Biochemist: The target is a GDSL-type esterase/lipase family protein from an unclassified Dysgonomonas, possibly just one domain of it: MRKLLYLLVLSTIFTIGCSEKPQIKIACVGDSLTYGLGVEDITKDSYPAILGQMMGDAYRVRNFGSNRRAVINKADYPYINEKIYNEALKFDPDIVVIMLGTNDTKPNNWLYKDDYKKDMESLVESFQKLSSHPQIYLCYPLKPHTDPKGHRGISDSIIVSYIIPYINEVAQEYNLKVINTYTPLSNSPELFPDSVHPNKEGNKVLAEVIYKRIAKNKN

The starting design is an 88-residue minibinder: SYFGELEKFKKEAKELAKYLLKNKISLKNSIFQMRVLMQEAVFDVDVKTEDGTPEEKEAAKEEAKEIREEFEKIVKYLKEEDKKRKKK

The two are predicted to dock like this:
Amino acid sequence: MRKLLYLLVLSTIFTIGCSEKPQIKIACVGDSLTYGLGVEDITKDSYPAILGQMMGDAYRVRNFGSNRRAVINKADYPYINEKIYNEALKFDPDIVVIMLGTNDTKPNNWLYKDDYKKDMESLVESFQKLSSHPQIYLCYPLKPHTDPKGHRGISDSIIVSYIIPYINEVAQEYNLKVINTYTPLSNSPELFPDSVHPNKEGNKVLAEVIYKRIAKNKN
Amino acid sequence: SYFGELEKFKKEAKELAKYLLKNKISLKNSIFQMRVLMQEAVFDVDVKTEDGTPEEKEAAKEEAKEIREEFEKIVKYLKEEDKKRKKK
């Protein structure tokens, strides 16, 4: 009788362990800093890939980063015009991590600076309408480090003086969480070989900052 | 090439390689920077085909392939130059 009960319990546990558990879905929305431009293997070395390893099998973390994307709808490459944006919505995430604003600071995009806040609000609202009712995190852009060859028109001063304050305003108005992804890498220019894009080690630091913020708010 | 992005990449990659060698940038960081430049060039090709004809989409695939092949040649060159530097 005990051996039969042990086999029943073991069989039940194995069957339950084989049943599909619903994963918590995390969408990482952003530009080349989310995509992982420059790293050797985006599936391993990008911040979303590393975050997925840290979160574990209970989570499904997907990279919805797209090169050059901006918040401002009048920018050269608005995020909402991308197929990858529609894929992020169709993913129906439980958690959305948005890191956008770097490319908005380029001179040709910053002509439309007065649109940044309302266009971020629209982006947030599009995710809030999802049936999953996701928890939304707004990240500060990474600090661009100075390099005479490679800053690409991206402005640290605009990030600090305008983008970060706008992110804070949107987060407060929409009751969203903020992640300070600017400060932790600001004194580590060696982690940005081209002064803009984090290498593998920089992506790991970025993933750790985001992981700690999400893990703190589990429940 | 069909979109001209291959020729633009070759020119920019040549200038970047000169800069990297002159400033003795490590091999690892040099490959990273060259990969960023290559990925930007591939993006410039791909964005032209979002609403493109079947001909344009096929031309984009071929031009992106050529850009990636050129990148691999440049990586090989940078590795060879790094070996010469370490022999001294």
């Amino acid at each position: 009788m005990r051996k039969l009960l042990y086999l029943l319990v073991l069989s039940t546990i194995f069957t339950i362990g084989c049943s599909e558990k619903p994963q918590i879905k995390i969408a990482c929305v952003g530009d080349s800093l989310t995509y992982g431009l420059g790293v050797e293997d985006i599936t391993k070395d990008s911040y979303p890939a590393i975050l997925g390893q840290m979160m574990g099998d209970a989570y499904r973390v997907r990279n919805f980063g797209s090169n050059r994307r901006a918040v401002i709808n009048k920018a050269d490459y608005p995020y909402i015009n991308e197929k990858i944006y529609n894929e992020a919505l169709k993913f129906d995430p439980d958690i959305v991590v948005i890191m956008l604003g770097t490319n908005d600071t380029k001179p040709n995009n910053w002509l439309y600076k007065d649109d940044y806040k309302k266009d971020m609000e629209s982006l947030v609202e599009s995710f809030q309408k999802l049936s999953s009712h996701p928890q939304i995190y707004l990240c500060y852009p990474l600090k661009p480090h100075t390099d005479p060859k490679g800053h690409r028109g991206i402005s640290d001063s605009i990030i600090v003086s305008y983008i970060i304050p706008y992110i804070n305003e949107v987060a407060q108005e929409y009751n969203l969480k903020v992640i300070n992804t600017y400060t932790p890498l600001s004194n580590s220019p060696e982690l940005f070989p081209d002064s803009v894009h984090p290498n593998k080690e920089g992506n790991k630091v970025l993933a750790e900052v985001i992981y700690k913020r999400i893990a703190k708010n589990k429940n | 090439s069909y979109f001209g992005e291959l020729e633009k990449f070759k020119k920019e990659a040549k200038e970047l390689a000169k800069y990297l060698l002159k400033n003795k940038i490590s091999l690892k960081n040099s490959i990273f920077q060259m990969r960023v430049l290559m990925q930007e060039a591939v993006f410039d090709v791909d964005v032209k085909t979002e609403d493109g004809t079947p001909e344009e989409k096929e031309a984009a695939k071929e031009e992106a392939k050529e850009i990636r092949e050129e990148f691999e040649k440049i990586v090989k060159y940078l590795k060879e130059e790094d070996k010469k530097r370490k022999k001294k």

How does it sit on the target?

Structural biologist: All the structures and binding effects here are computed, and none is measured. The binder lays its second helix across a surface made mostly of loops. Its Phe32 nestles among target residues including Gly38, Pro193 and His197, and its Val36 rests on Leu37. Further along, the binder's Glu40 and Asp44 form salt bridges with the target's Arg68.

Biochemist: The first candidate changes valine 36 to glutamine. Is it a better binder than the starting design?

Structural biologist: No, it's predicted to be far poorer. Valine offers the target's Leu37 a compact, nonpolar surface. Glutamine keeps that contact, touches Gly38 and hydrogen-bonds to Asp194 and His197, but the binder's Gln33 loses its hold on Pro193. The new bonds may not repay the cost of taking a polar group out of water.

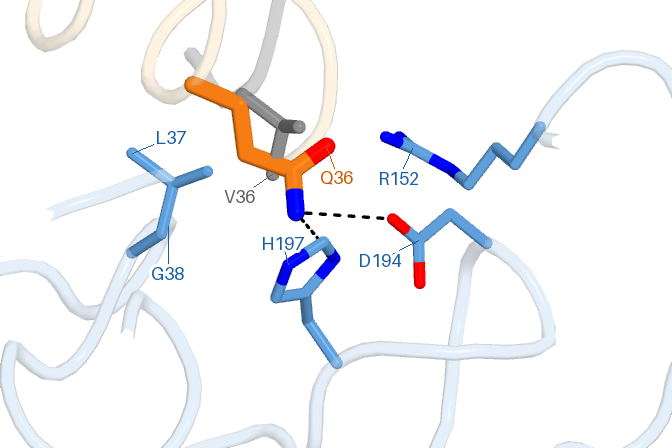
Valine 36 to glutamine near the target's Leu37, Asp194 and His197, with the old side chain gray, the new one orange and target residues blue. Here and below, any dashes link polar atoms that lie close in one sampled model; the discussion ignores those that don't recur across predictions.

Biochemist: Would glutamine 33 to histidine count as an affinity-maturing change?

Structural biologist: Yes, it matures the predicted affinity. Glutamine touches the target's Pro193 and Asp194 and hydrogen-bonds to the Pro193 backbone, whereas histidine only lies against Asp194. Nearby, the binder's Phe32 reaches Asp194, its Arg35 pairs with the target's Glu40, and its Gln39 bonds to the backbone of the target's Val39. Some other contacts go, but the helix may be settling better overall. This becomes the parent sequence, on which further changes are made.

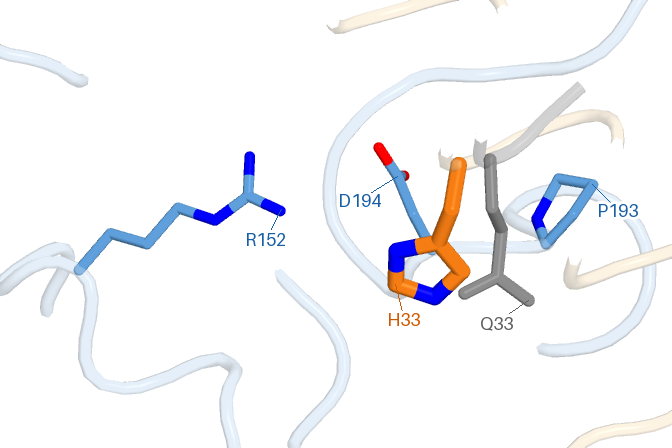
Glutamine 33 to histidine beside the target's Pro193 and Asp194.

Biochemist: How does phenylalanine 32 to tryptophan affect the thermodynamic favourability of binding?

Structural biologist: It goes down in the prediction. Phenylalanine fits against the target's Gly38, Pro193, Asp194 and the stretch from His197 to Asn199. Tryptophan keeps all of these, adds Val39 and hydrogen-bonds to Asp194, while the binder's Asn29 comes away from Pro193. Perhaps the larger ring is too bulky to let its neighbours sit closely.

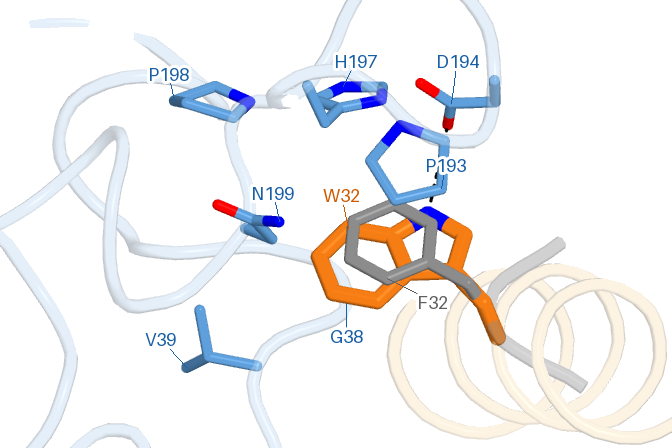
Phenylalanine 32 to tryptophan among the target's Gly38, Pro193, Asp194 and His197.

Biochemist: With His33 in place, is the valine 36 to glutamine candidate predicted to be the better binder?

Structural biologist: No, it's again predicted far worse. In this parent sequence, valine touches the target's Leu37 and His197. Glutamine retains Leu37 and hydrogen-bonds to Asp194 and His197, and the binder's Arg35 loses its salt bridge. The same result in both backgrounds suggests that the side chain itself suits this spot badly.

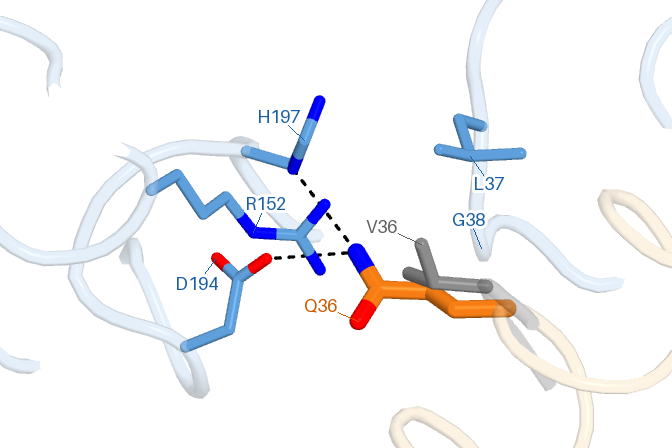
Valine 36 to glutamine near the target's Leu37, Asp194 and His197.

Biochemist: Would swapping the parent sequence for the isoleucine 25 to lysine candidate improve our hit?

Structural biologist: No, it's expected to be a lateral change. Isoleucine, in a binder loop, has no lasting contact with the target. Lysine forms a salt bridge with the target's Asp147, and the binder's Tyr19 bonds to that residue too. However, the contacts that Phe32, Arg35 and Gln39 gained with His33 disappear, so gains and losses may cancel. Isoleucine stays.

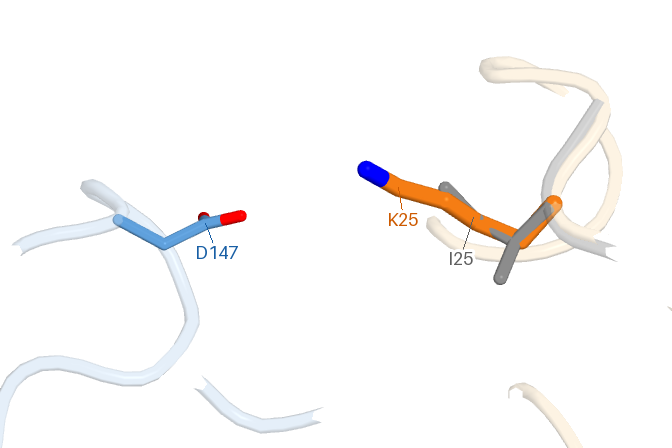
Isoleucine 25 to lysine near the target's Asp147, with the old binder laid onto the new pose.

Biochemist: Does valine 47 to lysine give the target a stronger partner?

Structural biologist: Yes, a stronger one by prediction. In the parent sequence this valine, far along the second helix, makes no consistent contact. Lysine reaches the target's Glu82 and forms a salt bridge. It also comes near the positively charged Arg69, but the attraction apparently outweighs that repulsion. The parent sequence now carries His33 and Lys47.

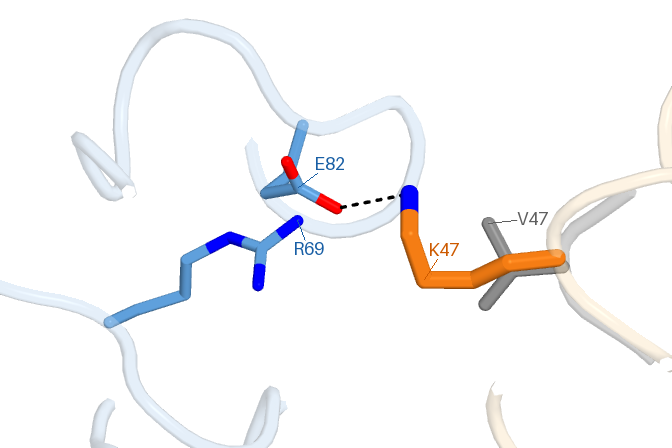
Valine 47 to lysine near the target's Arg69 and Glu82.

Biochemist: Is the valine 36 to histidine candidate a better binder than that one?

Structural biologist: No, the models make it a much poorer binder. Histidine touches the target's Leu37 but gives up valine's contact with His197. The binder's Asn29 leaves Pro193, and its Arg35 loses both its backbone hydrogen bond and its salt bridge. Like glutamine, histidine is larger and more polar than valine, and either property could unsettle this close fit.

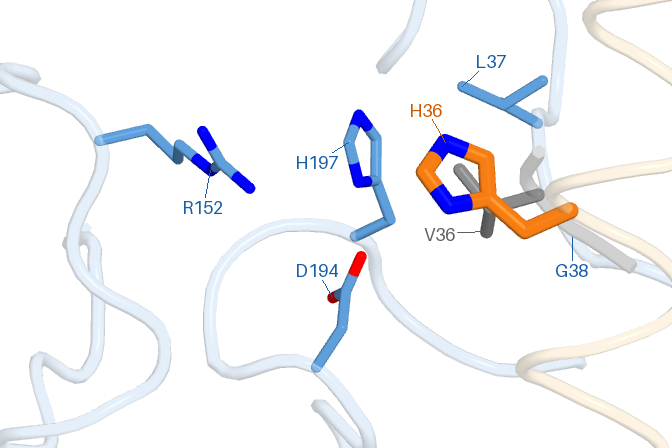
Valine 36 to histidine near the target's Leu37 and His197.

Biochemist: Would phenylalanine 32 to alanine mature the affinity?

Structural biologist: No, it erodes the computed affinity. Of the whole target patch that the ring covers, alanine reaches only Pro193, and the binder's Arg35 loses its grip on Gly38. With tryptophan also falling short, phenylalanine seems about the size this site accommodates.

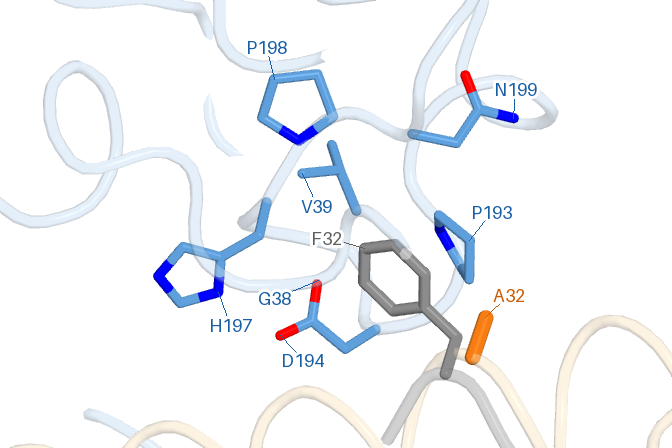
Phenylalanine 32 to alanine among the target's Gly38, Pro193, Asp194 and His197.

Biochemist: What does arginine 35 to glutamate do to the favourability of binding?

Structural biologist: It's predicted to go down. Arginine donates a hydrogen bond to the target's Gly38 backbone and forms a salt bridge with the target's Glu40. Glutamate still touches Gly38 but does neither job. A negative side chain is probably a poor match for a backbone oxygen and a nearby acid.

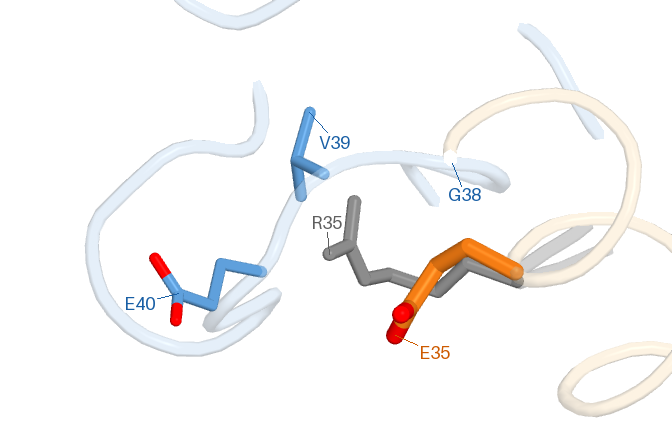
Arginine 35 to glutamate beside the target's Gly38, Val39 and Glu40.

Biochemist: Is the asparagine 29 to glutamine candidate predicted to bind better?

Structural biologist: No, it's predicted comparable. Both side chains rest on the target's Pro193, and the longer glutamine also hydrogen-bonds to its backbone, while the binder's Val36 slips off His197. A bond that merely replaces one with water often gains little, which may apply here. Asparagine stays.

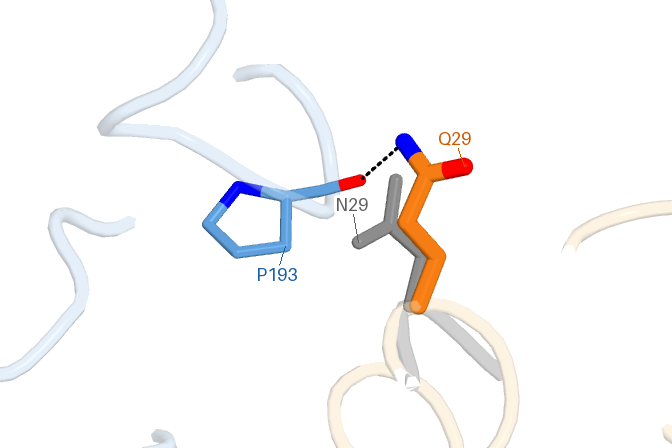
Asparagine 29 to glutamine beside the target's Pro193.

Biochemist: Would moving to the aspartate 51 to serine candidate improve the hit?

Structural biologist: No, the prediction is a sideways move. Aspartate, in the loop after the second helix, forms a salt bridge with the target's Lys83, and serine makes no regular contact. That pair at the edge of the interface seems to contribute little, though the parent sequence keeps it.

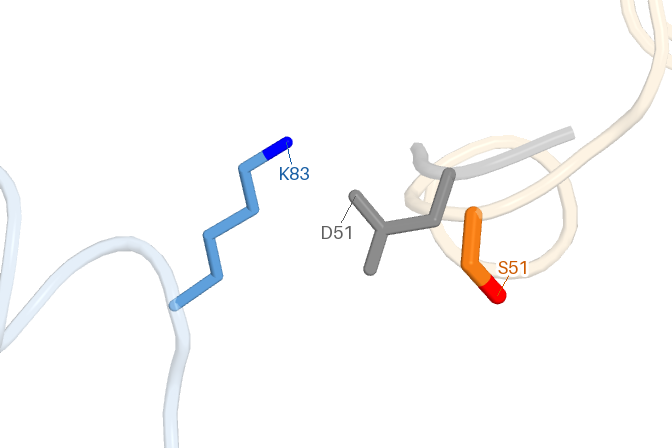
Aspartate 51 to serine near the target's Lys83.

Biochemist: Does asparagine 29 to aspartate make a stronger partner for the target?

Structural biologist: No, an equivalent one in the models, so it isn't adopted. Aspartate has nearly the same shape as asparagine and leans on the target's Pro193 as before. The position appears to tolerate either a negative charge or a little extra length.

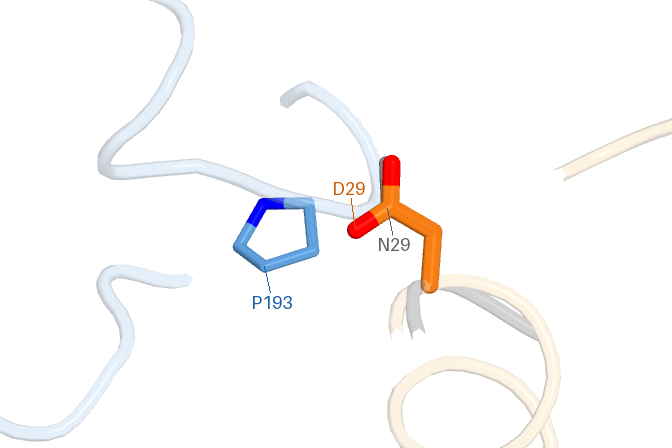
Asparagine 29 to aspartate beside the target's Pro193.

Biochemist: Is the lysine 47 to arginine candidate a better binder than the parent sequence?

Structural biologist: No, it's computed to be poorer. Arginine, like lysine, pairs with the target's Glu82 and sits near Arg69. The binder's Val36 loses His197, but that also happens with Gln29 at no evident cost, so the contacts don't explain this result. Positive charge alone doesn't seem to be enough.

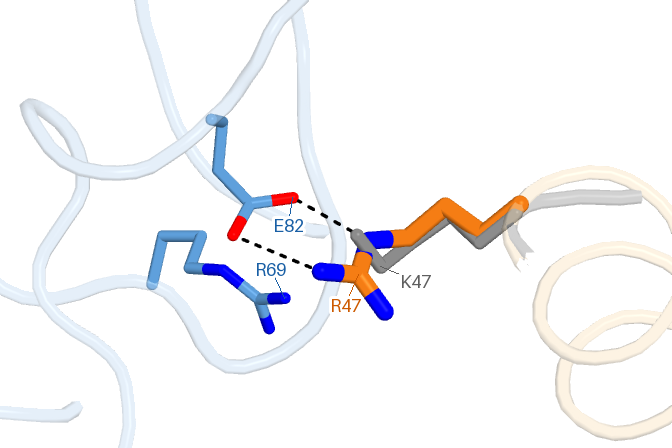
Lysine 47 to arginine near the target's Arg69 and Glu82.

Biochemist: Would lysine 61 to alanine be affinity-maturing?

Structural biologist: No, predicted affinity stays flat. This position is on the binder's third helix, and neither side chain holds a contact with the target, so there is presumably little to gain or lose. Lysine remains.

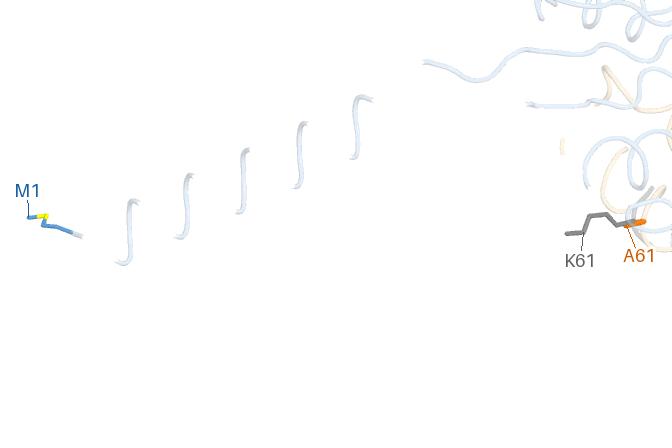
Lysine 61 to alanine, shown with the target's Met1.

Biochemist: How does the favourability of binding respond to tyrosine 19 to glutamate?

Structural biologist: It's essentially unaffected in the calculation. From the binder's first helix, tyrosine hydrogen-bonds to the target's Asp147 and lies against Lys149. Glutamate keeps neither contact, and the binder's Val36 parts from His197. Tyrosine stays, but this outlying patch looks dispensable.

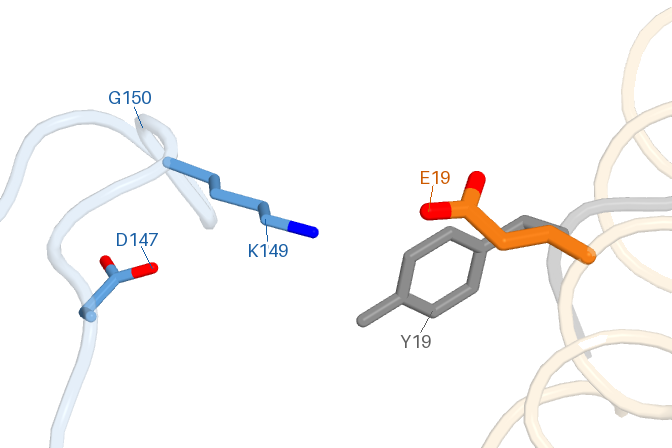
Tyrosine 19 to glutamate near the target's Asp147, Lys149 and Gly150.

Biochemist: Is the candidate with the binder's glutamate 40 changed to alanine predicted to be better?

Structural biologist: No, it's predicted to be much the same. Glutamate lies on the target's Leu37 and forms salt bridges with Arg68 and Arg152, whereas alanine only grazes Leu37 and Asn67. Those bridges look important, but their attraction may be largely offset by the cost of shedding water.

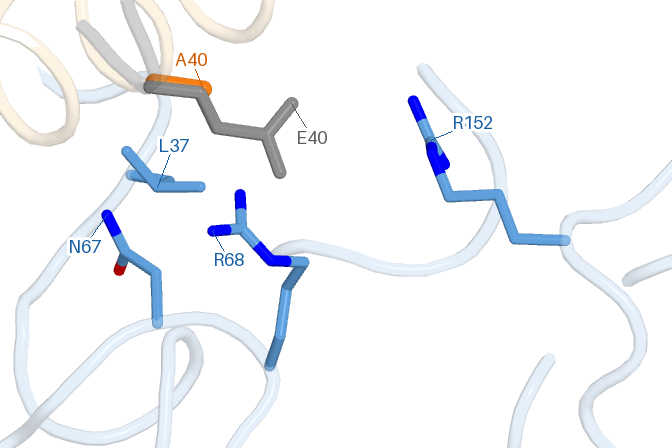
Glutamate 40 to alanine near the target's Leu37, Asn67, Arg68 and Arg152.

Biochemist: Would reversing that charge, glutamate 40 to lysine, improve the hit?

Structural biologist: No, that's another lateral change by prediction. Lysine keeps the contact with the target's Leu37 and loses both salt bridges, and the binder's Val36 no longer touches His197. Since negative, neutral and positive side chains all fare alike, charge here appears to matter little. Glutamate is retained.

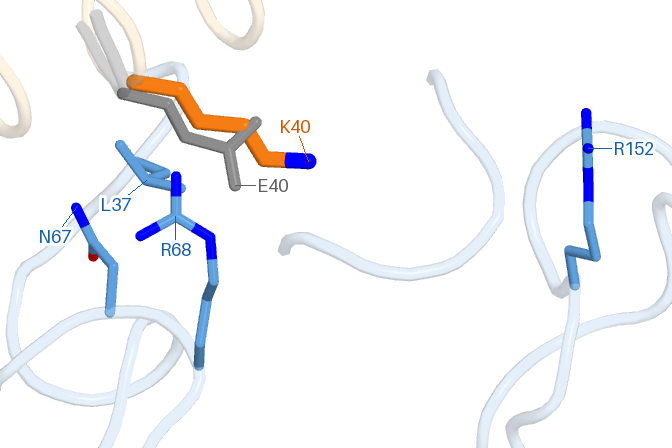
Glutamate 40 to lysine near the target's Leu37, Arg68 and Arg152.

Biochemist: Does phenylalanine 43 to tyrosine give the target a stronger partner?

Structural biologist: No, the modelled partner is equivalent. Phenylalanine sits against the target's Tyr35, Ser66 and Asn67. Tyrosine stays on Tyr35 and Asn67 and hydrogen-bonds to Ser66, so the site seems to accept a hydroxyl without rewarding it. Phenylalanine stays.

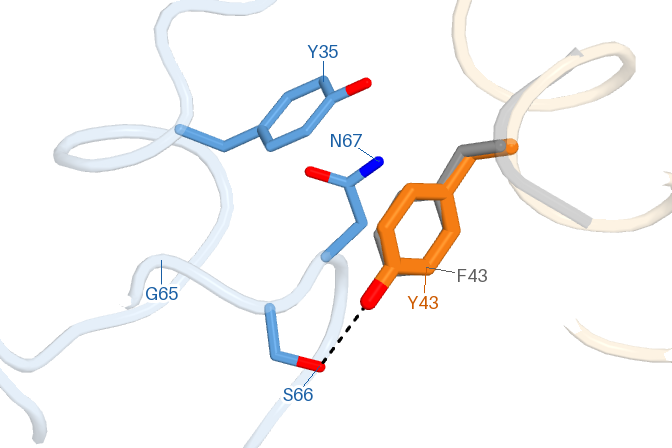
Phenylalanine 43 to tyrosine beside the target's Tyr35, Ser66 and Asn67.

Biochemist: Which design is best overall?

Structural biologist: The one combining glutamine 33 to histidine with valine 47 to lysine. It's predicted to bind far better than the starting design, and its interface is modelled with confidence.

Its sequence is: SYFGELEKFKKEAKELAKYLLKNKISLKNSIFHMRVLMQEAVFDVDKKTEDGTPEEKEAAKEEAKEIREEFEKIVKYLKEEDKKRKKK

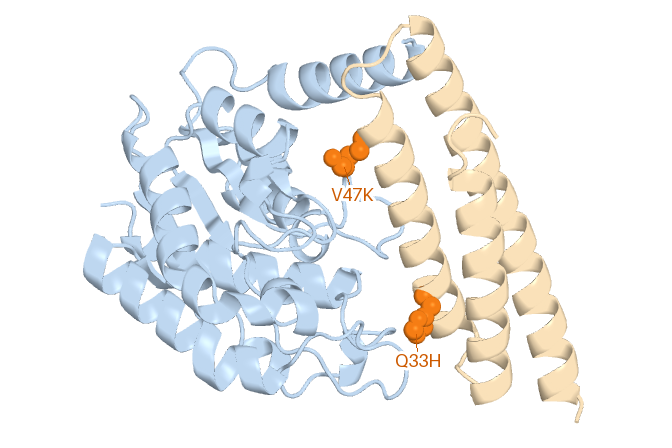
The whole final complex, with the target pale blue, the binder pale orange and the side chains that differ from the start as orange spheres.

Biochemist: So what does this target want from a binder?

Structural biologist: The predictions favor a helix anchored by three closely spaced residues. Position 36 is the most sensitive and prefers small, nonpolar valine against the target's Leu37 and His197. Position 32 prefers phenylalanine in the patch around Gly38, Pro193 and His197. Position 35 prefers arginine, which serves both the Gly38 backbone and the target's Glu40. Around that core, the models favor histidine at 33 beside Asp194 and lysine at 47 reaching Glu82.

Binder positions 19, 25, 29, 40, 51 and 61 tolerate the changes tried, and 43 accepts phenylalanine or tyrosine. The predictions argue against larger polar side chains at 36, a much bigger or smaller one at 32, an acid at 35 and arginine at 47. Above all, they favor preserving the fit of the core, even over changes that add hydrogen bonds.